The target is the chaperone NapD from Shewanellaceae, with the sequence: MSNELHVTSLIVQVKPEMMTQVRQAILENKRAELSVNNEVKLVVVLEGANQKSLLDDIAVINAMPGVLTATMVYHQCEVLEEGEI

The starting nanobody, numbered sequentially along its chain, is: QVQLQESGGGLVQPGGSLRLSCAASGFTFSTYSTSWVRQAPGEGREWVSYIKRNSGLTYYADSVKGRFTIARDNVKNTLYLLMDSLKSDDTAVYYCARHEHIFGLYYATVRISVWGQGTQVTVSS

Here is the predicted structure of the unmutated complex.
């Protein structure tokens, strides 16, 4: 494990009839949270110990049935050691 | 008043154990992720461990993995750090920390926003 905590936000476009299933599938991942709740677009926040973990999670979301697109709109790394911000 | 208060530090021999506690008050403890962070004399702060609010997912620094355990009790509003197999390199002031969770369309952060006062752990032969 590193001394870093990576956070990213995704805009996920979902077929309206699949929104419930997509939301449920995303929340099975302990690293994921839903930030904005509407049926047009879904904002997903992911956290992880490194960038690779986040990229892997994004790939899983992109492959979900009912997901049209999943686009990273923000990425931040929180470093907890002084001098590494 | 938002507060984090650490306790349980002390002097211990190498190979010993300690349990640190952090009492939270003035906010809804269960809705925030929390960390332990330590600072050795003359050094920067070193992140030790993290526990996520909803899922209870945990992370540990490589320097403490297998020796330290983070836990929380949402009924008692208390964060814990169980430290086993202590080494001289573990000597530090240990801080309890609350992460700020701000999530928006173009902004997300889990930065630390509240710090405790710290408790001294000294590992000395």
């Amino acid at each position: 494990m590193s001394n870093e905590l990576h956070v990213t936000s995704l805009i996920v476009q979902v077929k309206p009839e699949m929104m419930t299933q997509v939301r449920q599938a995303i929340l099975e991942n302990k690293r994921a949270e839903l930030s904005v709740n509407n049926e047009v677009k879904l904002v997903v926040v992911l956290e992880g110990a490194n960038q690779k973990s986040l990229l892997d999670d994004i790939a899983v979301i992109n492959a979900m049935p009912g997901v049209l697109t999943a686009t990273m709109v923000y990425h931040q790394c929180e470093v907890l050691e002084e001098g590494e911000i | 008043q938002v507060q984090l208060q650490e306790s349980g530090g002390g002097l211990v021999q190498p190979g010993g154990s300690l349990r640190l506690s952090c009492a939270a008050s003035g906010f809804t403890f269960s809705t925030y992720s929390t960390s332990w962070v330590r600072q050795a004399p003359g050094e920067g702060r070193e992140w030790v461990s993290y526990i996520k609010r909803n899922s209870g997912l945990t992370y540990y620094a490589d320097s403490v993995k297998g020796r330290f355990t983070i836990a929380r009790d949402n009924v008692k509003n208390t964060l814990y750090l169980l430290m086993d197999s202590l080494k001289s390199d573990d000597t530090a002031v240990y801080y309890c920390a609350r992460h700020e969770h701000i999530f928006g369309l173009y902004y997300a952060t889990v930065r630390i926003s509240v710090w405790g006062q710290g408790t001294q752990v000294t590992v000395s032969s």

All structures and binding effects here are computed rather than measured, so they may be mistaken.

The first design, Y107A+R111L, is predicted to diminish binding relative to the start. Both edits lie in CDR3, the nanobody's third binding loop, where one removes an aromatic ring and the other trades a positive charge for a hydrophobic side chain. Neither this design nor the start is placed reliably on NapD, so contacts cannot explain the result.

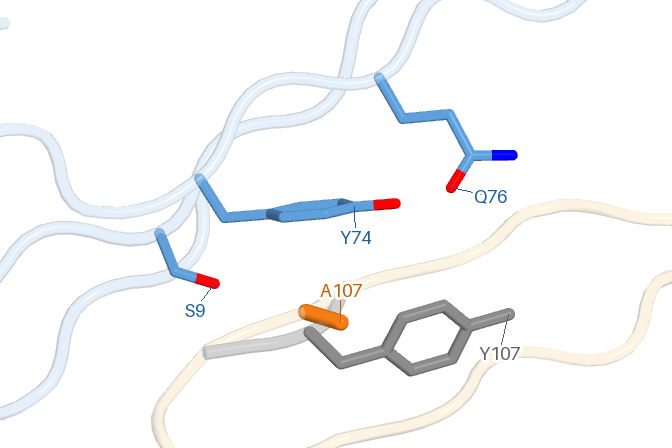
Y107A with target residues S9, Y74 and Q76, showing the old side chain in gray, the new one in orange and the target's residues in blue. In every panel, a dashed line is a polar contact in that particular model; the description keeps to bonds found in a majority of the models.

K52I+L105I, also made from the start, comes out behind in the prediction. A flexible, charged lysine in CDR2 becomes a branched hydrocarbon, while a CDR3 leucine becomes its isomer, which branches closer to the backbone. Losing the charge is the larger chemical change, but with the binding geometry unsettled, either edit could be responsible.

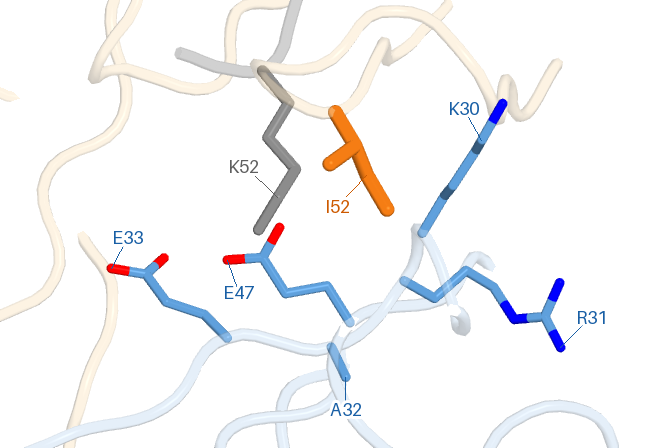
K52I alongside target residues K30, R31, A32, E33 and E47.

With S35T+R53K+S55T, predicted binding is essentially unchanged. The serines in CDR1 and CDR2 each gain a methyl group and keep their hydroxyl, and binder position 53 in CDR2 stays positive. These conservative edits leave the nanobody's placement uncertain, and none is carried forward.

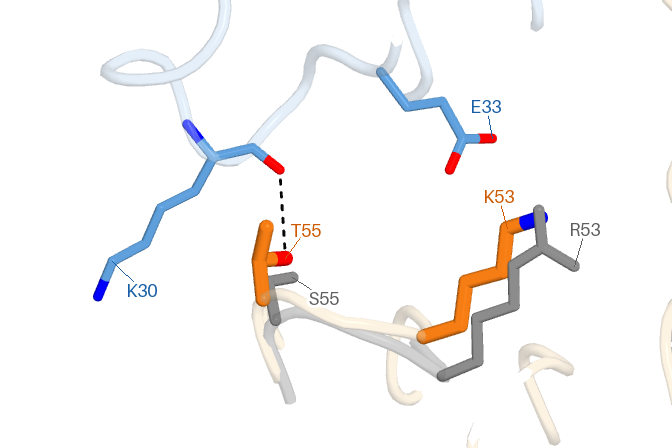
S55T and R53K, drawn with K30 and E33 of the target.

The calculation disfavors Y59F+G104P+Y106F. Tyrosines in CDR2 and CDR3 lose their hydroxyls, and a CDR3 glycine becomes proline. Glycine permits backbone shapes that proline forbids, so a distorted loop is one possible cause, although there is no dependable complex in which to check it.

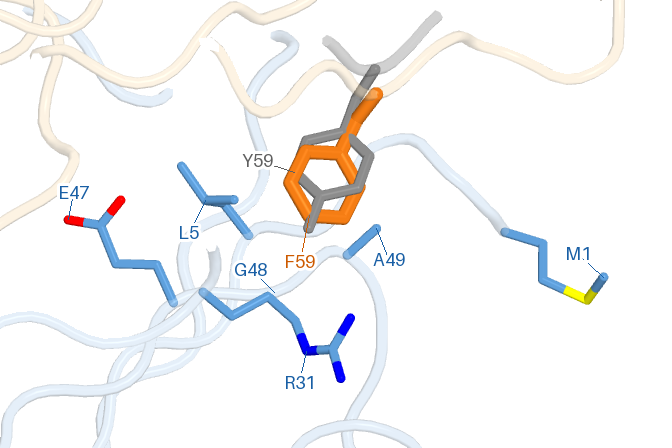
Y59F with target residues including M1, E47, G48 and A49.

K52S+R53L+Y107D gives a predicted loss. CDR2 gives up two neighboring positive charges, and CDR3 exchanges an aromatic ring for a short acid. A more negative binder might suit this acidic target poorly, but that inference rests on sequence alone, since the docking remains unresolved.

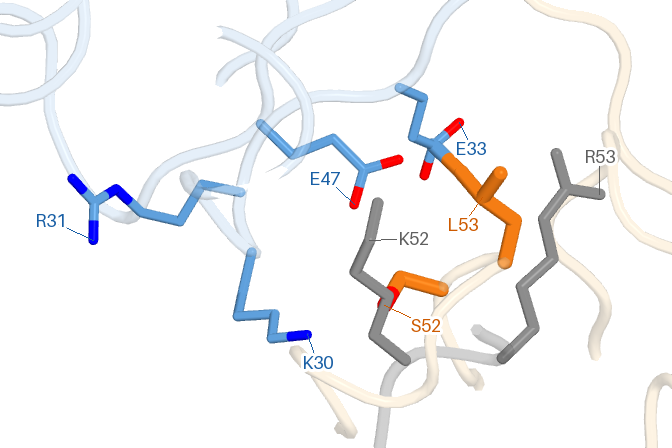
K52S and R53L beside target residues K30, R31, E33 and E47.

With Y107V+R111T, the modelled interaction gets weaker. Two large CDR3 side chains become small, branched ones, removing a ring and a positive charge. The result echoes Y107A+R111L, but the same positions change together and no trustworthy contacts separate their roles.

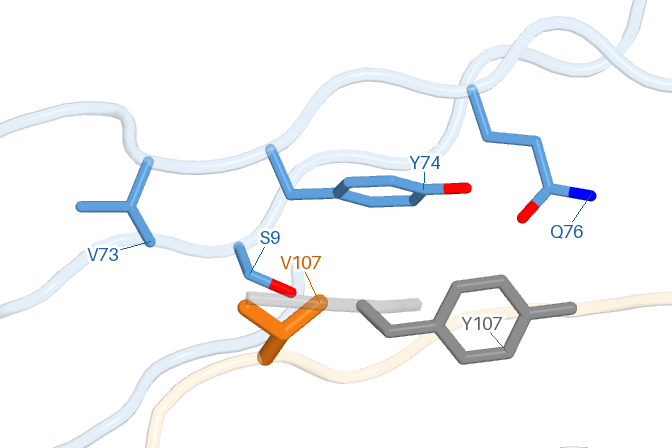
Y107V with the target's S9, V73, Y74 and Q76.

K52R+N54R+L57I falls behind the start in the prediction. All three edits are in CDR2: position 52 keeps its charge in a broader group, position 54 gains a charge, and position 57 changes its branching. No clear binding mode emerges, though the outcome suggests that adding positive charge to this loop is not sufficient.

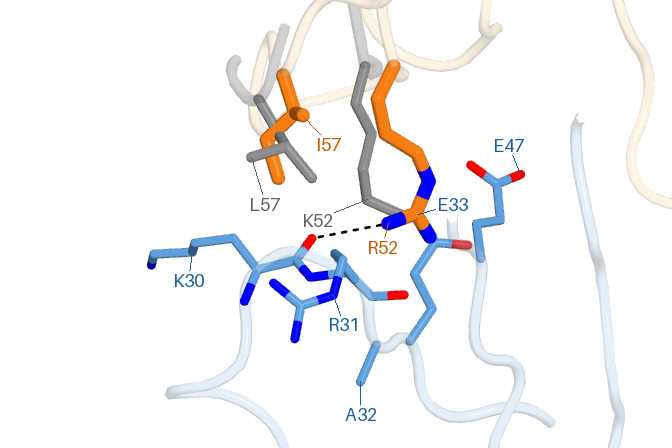
K52R and L57I, shown with target residues K30 through E33 and E47.

K52A+G104I is disfavored by the calculation. The CDR2 lysine shrinks to a methyl group, while the CDR3 glycine acquires a bulky side chain that restricts the backbone. Lost charge or lost flexibility could each matter, and the modelled complex is too uncertain to decide between them.

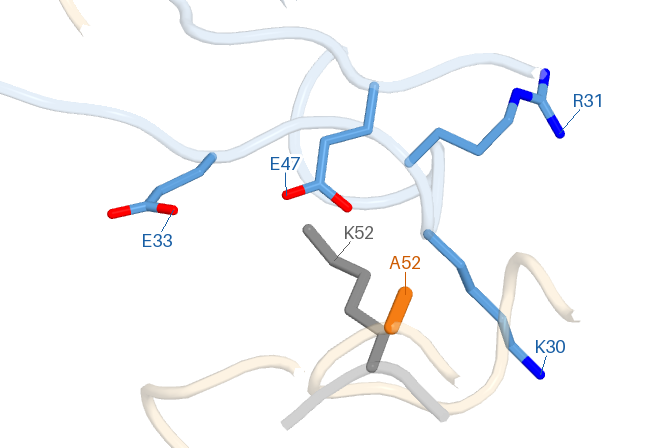
K52A and target residues K30, R31, E33 and E47.

For Y59H+R111E, the prediction is diminished binding. A smaller, more polar ring replaces the CDR2 tyrosine, and a CDR3 charge flips from positive to negative. Binder R111 has now been replaced by hydrophobic, polar and acidic residues in disfavored designs, but always with a second edit and without reliable contacts.

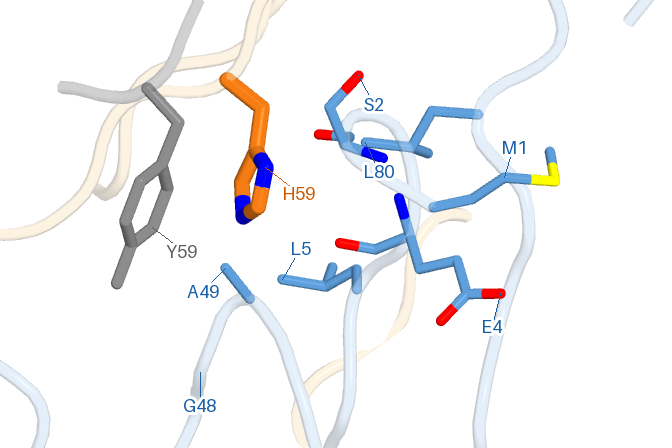
Y59H among target residues that include M1, L5, G48, A49 and L80.

A predicted loss follows from K52Q+R53N+F103Y. The two CDR2 amides can still form hydrogen bonds but cannot form salt bridges, and the CDR3 ring gains a hydroxyl. As with K52S+R53L+Y107D, neutralizing the basic pair is a plausible cost, though there is no settled interface to confirm it.

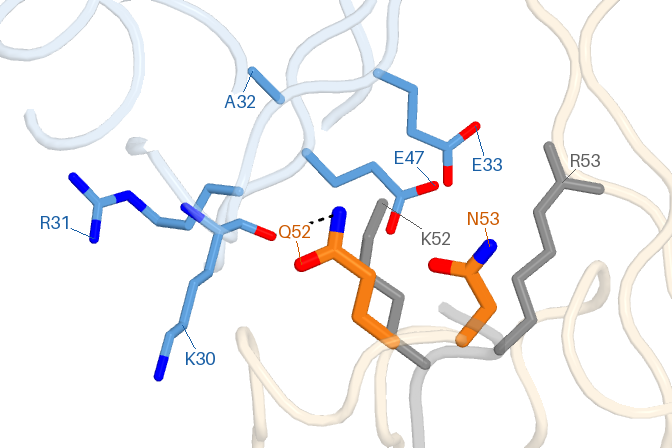
K52Q and R53N with the target's K30 through E33 and E47.

K52Q+F103Y+L105D weakens the modelled interaction. Binder R53 is retained here, but its neighbor is again neutralized, and CDR3 gains both a hydroxyl and an acid in place of leucine. Burying a carboxylate is generally costly, but the doubtful placement cannot show whether that happens here.

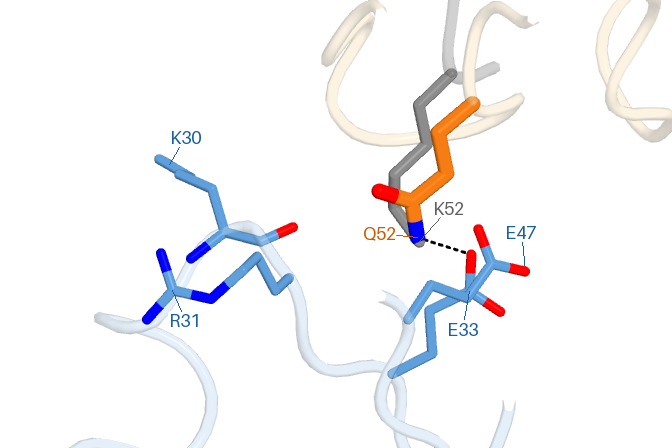
K52Q next to K30, R31, E33 and E47 of the target.

A108Y+T109Y comes out behind in the calculation. Two small, adjacent CDR3 residues become large aromatics, which offer more surface but also need room. Crowding is only a guess, because the nanobody still has no well-defined position on NapD. The start remains the best design so far.

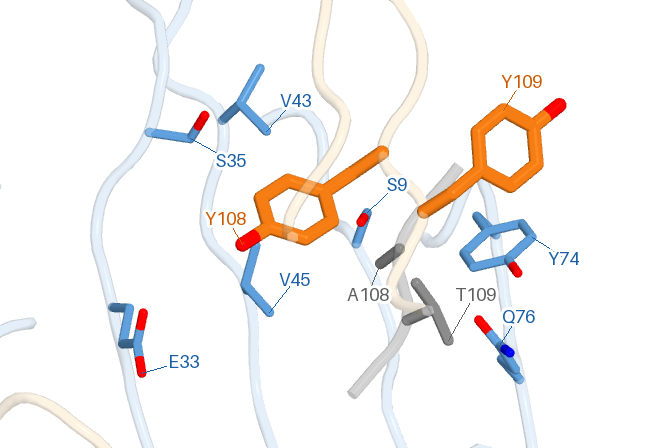
A108Y and T109Y with target residues including S9, V43, V45 and Y74.

N54R+H99Y+Y106F is predicted to boost binding, and it becomes the best design so far. Where the start has no interpretable contacts, this design has a defined interface. In CDR3, Y99 rests against target L80 and forms a hydrogen bond to its backbone. Tyrosine reaches farther than histidine and pairs a broad ring with a hydroxyl, which may let it use both the nonpolar side chain and the polar backbone of this target loop residue. Binder F106 lies against target I11, a natural hydrophobic pairing, while R54 in CDR2 finds no consistent partner.

N54R and Y106F have each appeared in a disfavored design, which shows that a combined outcome is no verdict on each edit. H99Y is a tempting explanation for the predicted gain, but it is not isolated. All three edits are carried forward.

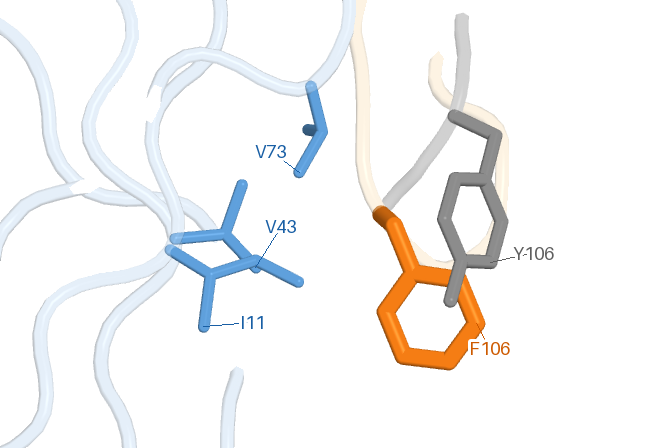
Y106F with target residues I11, V43 and V73.

Adding F29I+Y107L produces a large predicted gain over the best design so far. Binder position 29, in CDR1, makes no lasting contact with NapD as either residue, so any effect there is presumably indirect. In CDR3, L107 leans on the target's strand residue Y74, just as the tyrosine does before the edit.

The contacts change elsewhere. Binder I112 gains a hydrogen bond between its backbone and that of target E82. Meanwhile, binder R45 leaves target I85, binder H101 loses its hydrogen bond to target E47, and the backbone of binder A108 loses its bond to target S9. Leucine may preserve the nonpolar contact while letting CDR3 settle differently. Alanine, valine and aspartate, seen at position 107 in disfavored designs, are all shorter, but they come with other edits and a different background. The contacts do not fully explain the size of the improvement or divide it between the edits. Both are kept in the new best design so far.

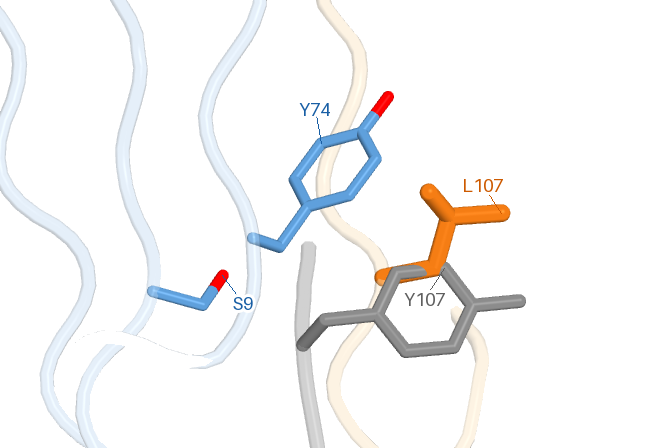
Y107L beside the target's S9 and Y74.

R53K+S55R+L57P is disfavored by the calculation relative to that design. These CDR2 residues face the target around K30 to E33. Binder K53 keeps the salt bridge to target E33 but lacks arginine's close packing against it. Binder R55 still touches target K30, but its hydrogen bond goes to the backbone of target L27, whereas serine's goes to that of K30. Binder L57 covers both K30 and R31 of the target, and proline reaches only K30.

Elsewhere, binder K52 gains a salt bridge with target E47, and binder Y59 loses contact with target G48. The added ion pair apparently does not make up for a looser fit, which is reasonable because exposed salt bridges must compete with water. These edits are dropped.

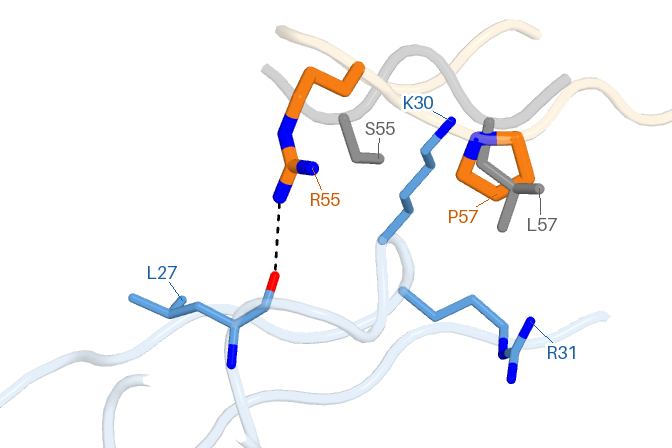
S55R and L57P with target residues L27, K30 and R31.

With Y99H+L107Y, which restores two starting CDR3 residues, the modelled interaction gets much weaker. Binder H99 only grazes target L5 and E78, giving up the tyrosine's hydrogen bond and close contact with target L80. Binder Y107 meets target Y74, as leucine does.

The framework contacts also shift. Binder V37 and W47 part from target E81, and W47 also leaves target S2. Binder R45 picks up target E84 and I85, and binder Y50 settles against target E47, but these additions evidently do not compensate. Losing the hold on L80 may disturb how the target's tail lies across the nanobody. The result supports Y99 and L107 as a pair without showing the share of each, and both are retained.

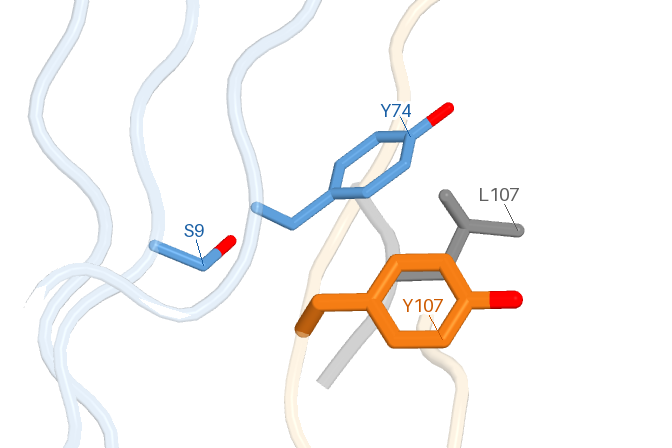
L107Y, drawn with S9 and Y74 of the target.

The best design overall is F29I+N54R+H99Y+Y106F+Y107L, which comes out far ahead of the start in the prediction and has an interface modelled with moderate confidence. Its sequence is: QVQLQESGGGLVQPGGSLRLSCAASGFTISTYSTSWVRQAPGEGREWVSYIKRRSGLTYYADSVKGRFTIARDNVKNTLYLLMDSLKSDDTAVYYCARYEHIFGLFLATVRISVWGQGTQVTVSS

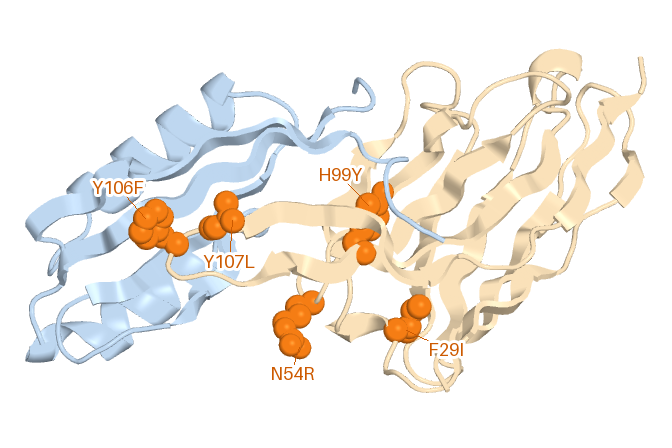
The whole final complex, with the target in pale blue, the binder in pale orange and the side chains that differ from the start as orange spheres.

Against NapD, the predictions most clearly favor a CDR3 with tyrosine at 99, offering a ring and a hydrogen bond to target L80, together with leucine at 107, a medium-sized hydrophobe against target Y74. A nonpolar ring at binder position 106 accompanies them and meets target V73 in the final model. Binder I112 pairs its backbone with target E82. The framework completes this surface, with binder V37, R45 and W47 around target E81 and binder W115 on target I85, although no edit tests these residues or I112.

In CDR2, the favored design keeps basic K52 and R53 for salt bridges to target E33, a small hydroxyl at 55 for the backbone of target K30, and leucine at 57 across target K30 and R31. Binder Y50 forms a hydrogen bond to target E47, and binder Y59 covers target M1, G48 and A49.

The predictions argue against reverting binder positions 99 and 107 together, and more tentatively against replacing K52, Y59, G104, L105 or R111, placing proline at 57, or putting tyrosines at both 108 and 109. Each of these cautions comes from combined edits, so none establishes the cost of a single substitution.